# Fitting a helical minibinder to a glutaredoxin

The site on this Oscillospiraceae glutaredoxin posed a mixed chemical problem. Its nonpolar side chains were spread over loops and helices, interspersed with carboxylates and small polar groups. A binder had to cover the greasy surface without cutting those polar neighbours off from water and leaving them unpaired.

Target sequence: MKATIYGTLICPDCVELKEWLGAHPEKIGWTWVDITESTQNLKDFLAVRDKSHVFDDVRAAGNIGIPCFVMENGQVVLDAEQACTMLDTAQGE

Starting minibinder, 91 residues: SLSKKERRRLKRERRLFRVVRRALRILRKMMKDEVISPEKAMLIVKELKNNMLRVFEKSGVPEEEAKVAIRFFNDFEDEVERYEIIYLKKR

Backbone model:
């Protein structure tokens, strides 16, 4: 199973996550998408954010909601531990 | 001349400033193209500014240089406020 990670390097949680992924090369199937690299990347993230009910509390609090994990099966999660568990289970780890 | 440690620090700092400038350019374009509202642009820029301050602190960026990045964000916030006034005036 693959996952798309929406984030940016000017977000501490995203930097920490990216450093963790670099230290765990066995965690394959993650695709990093920096929402500050292009207009298309930000539009792609906002489409997920505006559609998914997972962001209801985030929208109410006025927060962006990154890092954000979009699983290949269409599930959206905001918890890195949960996303990691979902990928590990799918990969037989 | 600069030491090896200082060169690596400057490289990280330059990367962070590139990310900041790019993010602001994208937000400006999306706001002006009406892909996002000025209110949403303001929320995003304020969150990015707060996150950037924490990242710069962890990366050891000198306070004077961090103030430059803060100024970029503050200038954009002023731009959003001015855009709201002009935009509403034309409606």
């Amino acid at each position: 199973m693959k996952a798309t990670i929406y984030g940016t390097l000017i977000c501490p949680d995203c930097v920490e996550l990216k450093e963790w992924l670099g230290a765990h090369p066995e965690k394959i199937g993650w695709t990093w998408v920096d929402i500050t690299e292009s207009t298309q990347n930000l539009k792609d993230f906002l489409a997920v954010r505006d559609k998914s009910h997972v962001f209801d509390d985030v929208r109410a609090a006025g927060n962006i909601g990154i890092p954000c994990f979009v699983m290949e099966n269409g599930q959206v999660v905001l918890d890195a531990e949960q996303a990691c568990t979902m990928l590990d289970t799918a990969q037989g780890e | 001349s600069l030491s090896k440690k200082e060169r690596r620090r400057l490289k990280r700092e330059r990367r962070l400033f590139r990310v900041v400038r790019r993010a602001l350019r994208i937000l400006r374009k999306m706001m002006k193209d009406e892909v996002i509202s000025p209110e949403k642009a303001m929320l995003i820029v304020k969150e990015l500014k707060n996150n950037m301050l924490r990242v710069f602190e962890k990366s050891g960026v000198p306070e004077e240089e961090a103030k430059v990045a803060i100024r970029f964000f503050n200038d954009f916030e002023d731009e959003v406020e001015r855009y709201e006034i002009i935009y509403l005036k034309k409606r």

All structures described here were computed, and the binding effects drawn from them are predictions that no experiment has checked. Each variant was made from the parent sequence, meaning the best design up to that point.

## The middle of helices 1 and 2

The first replacement, N to F at position 51 in binder helix 2, ranked lower than the starting design. It exchanged a small amide for an aromatic ring, but neither sequence could be placed reliably on the target, so there were no contacts to explain the result.

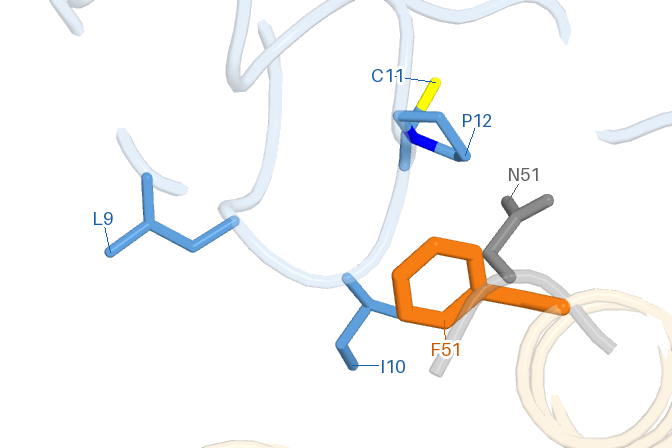
N to F at binder position 51, with the old side chain in gray, the new one in orange and target L9, I10, C11 and P12 in blue. Throughout, dashed lines are the polar contacts of just the one model drawn; the discussion ignores those that don't recur across predictions.

L to T at position 27, in helix 1, also gave a poorer predicted binder. Threonine is less hydrophobic than leucine and less suited to a helix, although with the binding mode still undefined, either explanation was speculative.

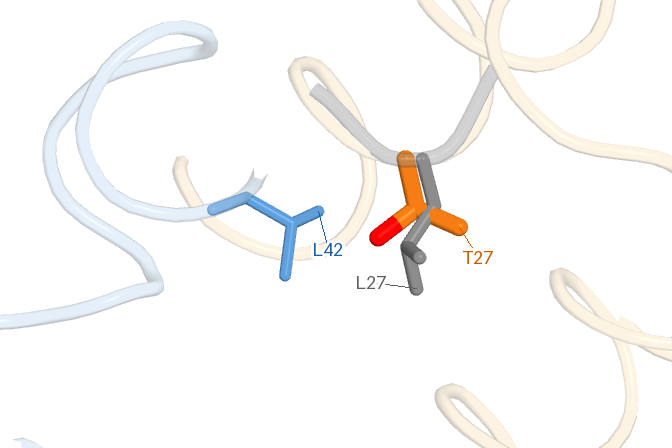
L to T at binder position 27, shown with target L42.

With I to V at position 26, the modelled interface improved. The binder now took up a defined position, with V26 on helix 1 resting against target S38, T39 and L42. Valine keeps the branching of isoleucine with one carbon fewer, which may have let the helix sit closer. This variant became the parent sequence.

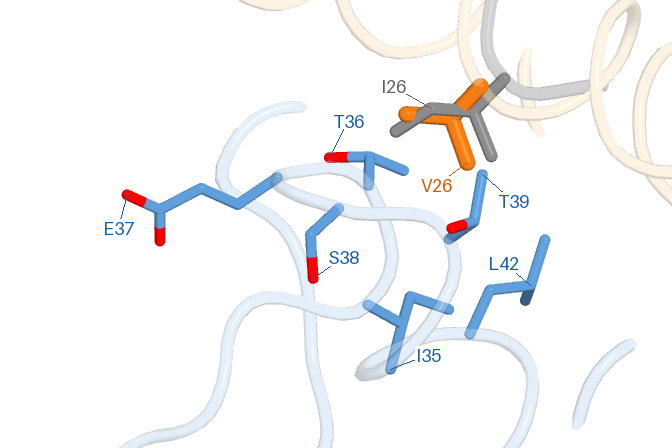
I to V at binder position 26, beside target I35 through T39 and L42.

On the new parent, N to F at position 51 ranked far lower. Binder N51 had lain against target C11 and P12, whereas the variant had no dependable placement. The ring was apparently hard to accommodate in this background.

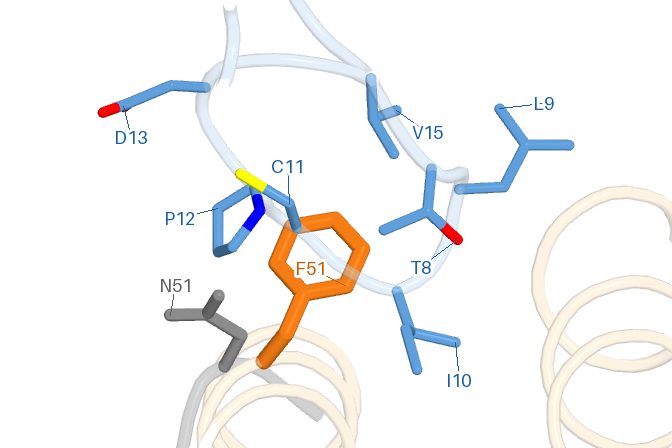
N to F at binder position 51, overlaid on the parent's pose near target T8 through D13 and V15.

V to S at position 26 was predicted to weaken binding sharply. The defined arrangement disappeared, including the packing of binder V26 on target S38, T39 and L42. Since both the larger isoleucine and the smaller, polar serine did worse, the position seemed to call for a compact hydrophobic group.

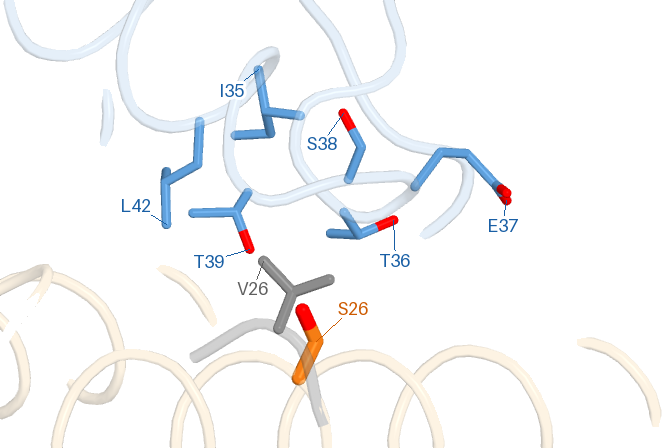
V to S at binder position 26, with target S38, T39, L42 and their neighbours.

The modelled interface also deteriorated with N to L at position 51. Leucine is close to asparagine in size but nonpolar, and the contacts with target C11 and P12 gave way to an uncertain placement. Added hydrophobicity alone evidently did not help this parent.

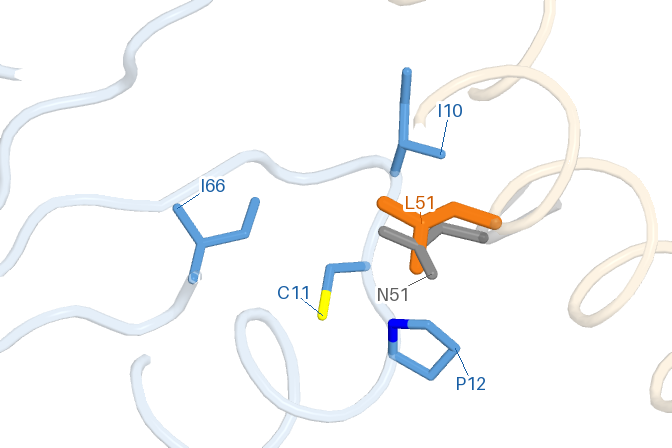
N to L at binder position 51, among target I10, C11, P12 and I66.

## Around the connection between helices 1 and 2

K to F at position 29, in helix 1, ranked lower. The lysine had leaned on target T39, and the phenylalanine variant could not be docked with confidence. A rigid ring may have suited this polar neighbour less well than a flexible chain with a water-soluble tip.

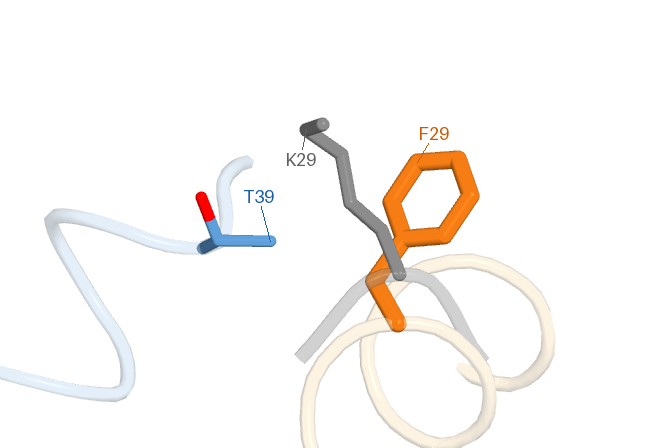
K to F at binder position 29, next to target T39.

In helix 2, K to H at position 40 was predicted to weaken binding. Lysine had done two jobs, packing against target L46 and forming a salt bridge with target D50. Histidine, shorter and mostly neutral, probably could not maintain that pairing, and no clear binding mode emerged.

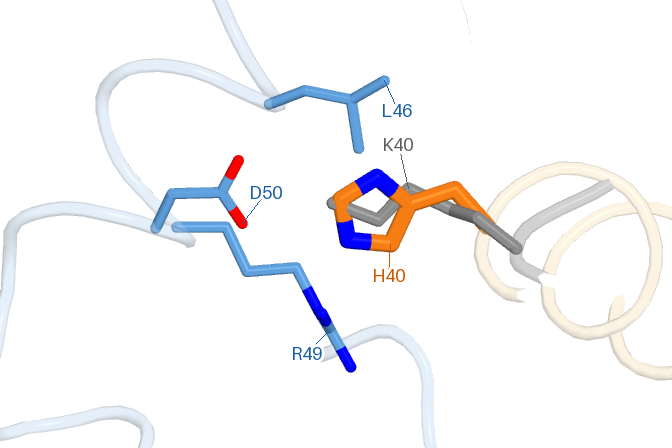
K to H at binder position 40, with target L46, R49 and D50.

One helical turn along, L to M at position 43 produced a far better predicted binder. Leucine had reached only target G62, while methionine extended along G62, N63 and I64. Its unbranched, flexible chain plausibly followed this loop more closely. Although binder K40 lost its packing against target L46, M43 joined V26 in the parent sequence.

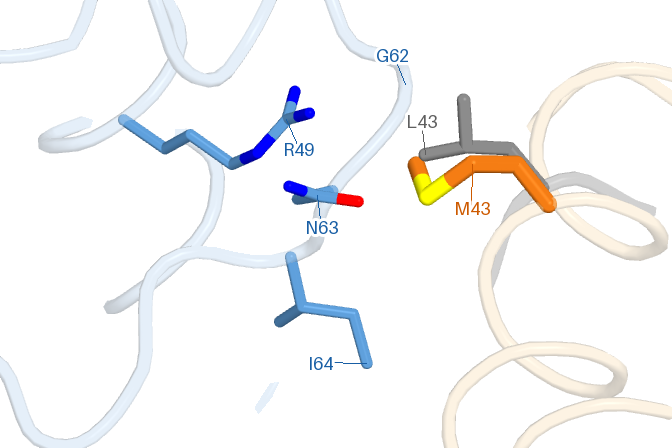
L to M at binder position 43, with target R49, G62, N63 and I64.

## Helix 3 and the polar contacts

F to E at position 73, in helix 3, ranked far lower. The phenylalanine had only grazed target I10, too little contact to explain why the variant lost its defined placement. The ring may instead have supported the binder's own fold, in a spot where a charge was costly.

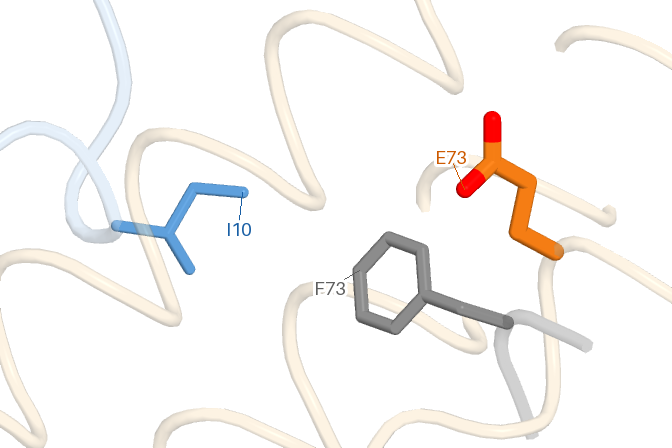
F to E at binder position 73, shown with target I10.

The modelled interface deteriorated severely after E to R at position 47. This helix 2 glutamate had packed against target N63 and I64 and hydrogen-bonded to the I64 backbone. Arginine is longer, oppositely charged and a hydrogen-bond donor rather than an acceptor, which could explain why no convincing complex remained.

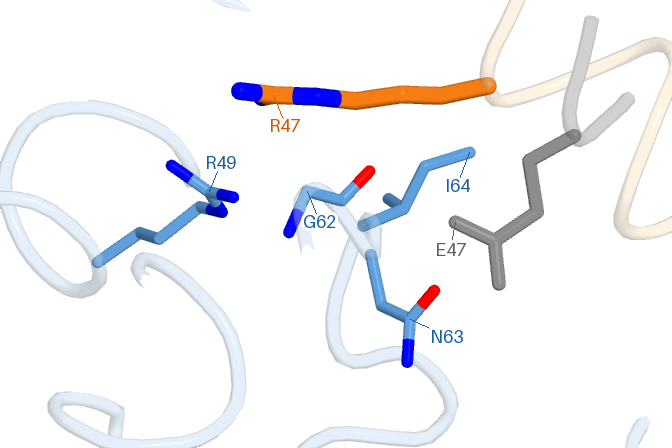
E to R at binder position 47, near target R49, G62, N63 and I64.

K to E at position 29 left the ranking essentially unchanged. Glutamate lay against target T39 as lysine had, suggesting that a flexible, polar chain mattered more here than the sign of its charge. The parent sequence kept K29.

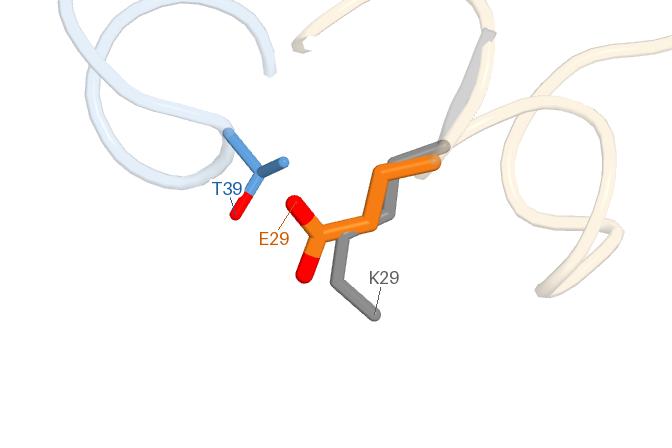
K to E at binder position 29, beside target T39.

The paired replacements R to L at position 22 and M to N at position 43 made a much poorer predicted binder. In the parent, R22 on helix 1 had met target E37, and M43 had covered target G62 through I64. The variant had no reliable orientation, and either the lost charge or the shorter, polar side chain at 43 could have been responsible.

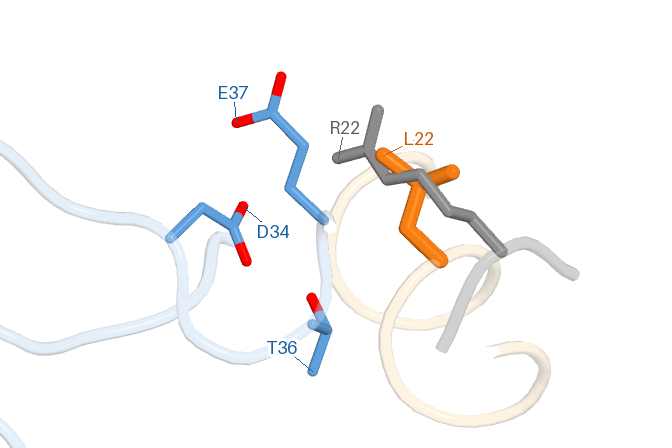
R to L at binder position 22, overlaid on the parent's pose with target D34, T36 and E37.

## The surface around target I10 and D34

Together, V to H at position 19 and N to F at position 51 were predicted to strengthen binding greatly. On helix 1, H19 retained valine's contacts with target L9 and I10. Binder F51 kept those with target C11 and P12 and added I10, I64 and I66, spanning nonpolar residues from separate loops.

The surrounding interface shifted too. Binder L16 gained packing on target I10, binder I44 met target L42, and binder R54 formed a salt bridge with target D13. Meanwhile, binder V26, L48 and V55 lost contact with target L42, I64 and I10, respectively.

Both replacements were carried forward, but neither could be credited alone. F51 had ranked lower twice in sequences lacking H19 and M43, so its value probably depended on how the rest of the binder sat.

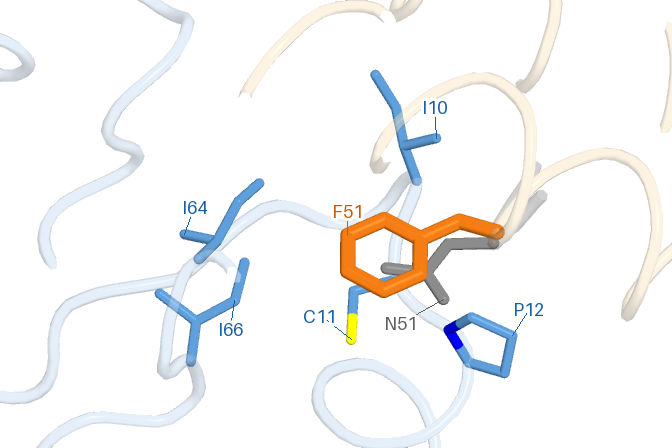
N to F at binder position 51, among target I10, C11, P12, I64 and I66.

R to S at position 22 ranked far below this new parent. The arginine had by now acquired a salt bridge to target D34 while still lying against E37. Serine offered neither the reach nor the charge for that acidic patch, a likely reason the binder's placement became uncertain.

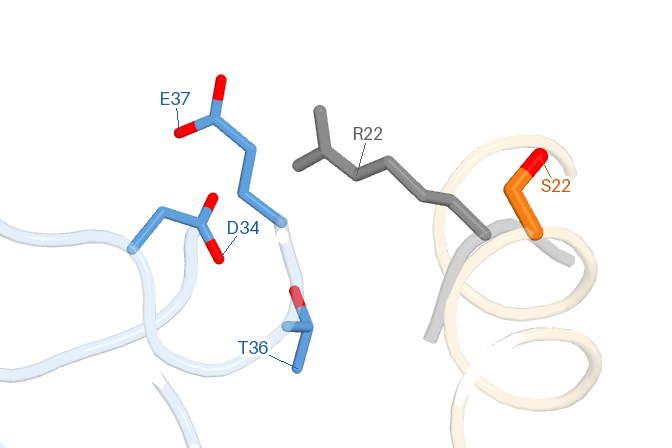
R to S at binder position 22, superposed on the parent's pose beside target D34, T36 and E37.

Predicted binding held about level with E to Q at position 47 and V to W at position 55, both in helix 2. Glutamine preserved the packing and the hydrogen bonds to target N63 and the I64 backbone, suggesting that an acceptor mattered more than a charge. Tryptophan kept valine's contact with target P12, reached V15 and hydrogen-bonded to the I10 backbone, while binder R22 gained a hydrogen bond to the target T36 backbone. These extra contacts brought no clear benefit, and neither replacement was retained.

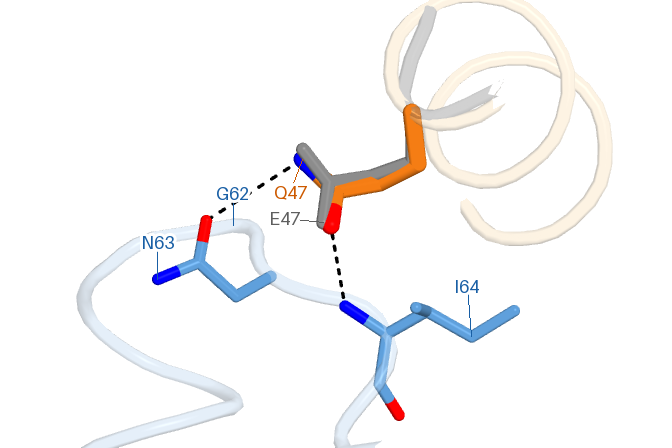
E to Q at binder position 47, with target G62, N63 and I64.

## The assembled interface

The best design ranked far higher than the start and had a confidently modelled interface. It carried V to H at position 19, I to V at position 26, L to M at position 43 and N to F at position 51.

Final sequence: SLSKKERRRLKRERRLFRHVRRALRVLRKMMKDEVISPEKAMMIVKELKNFMLRVFEKSGVPEEEAKVAIRFFNDFEDEVERYEIIYLKKR

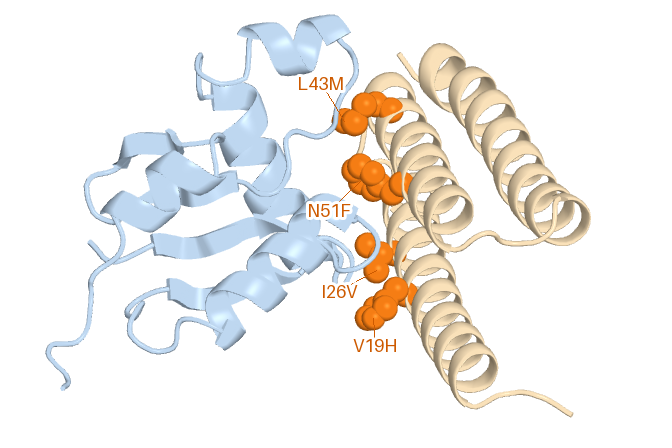
The final complex, with the target in pale blue, the binder in pale orange and side chains that differ from the start as orange spheres.

Against this target, the predictions favored nonpolar side chains of particular shapes: a compact valine at binder position 26 beside target S38 and T39, and a flexible methionine at 43 along target G62 through I64. Phenylalanine at 51 covered the patch around target I10, P12 and I66, but was favored only in the company of H19 and M43.

Around that packing, they favored long, positive side chains at binder positions 22 and 40, facing target D34 and D50, and a hydrogen-bond acceptor at 47 for the target I64 backbone. Binder position 29 tolerated either charge. The changes to avoid, by the same predictions, were shortening R22 or K40, serine at 26, phenylalanine at 29, arginine at 47, and glutamate in place of F73, even though that ring lay at the very margin of the interface.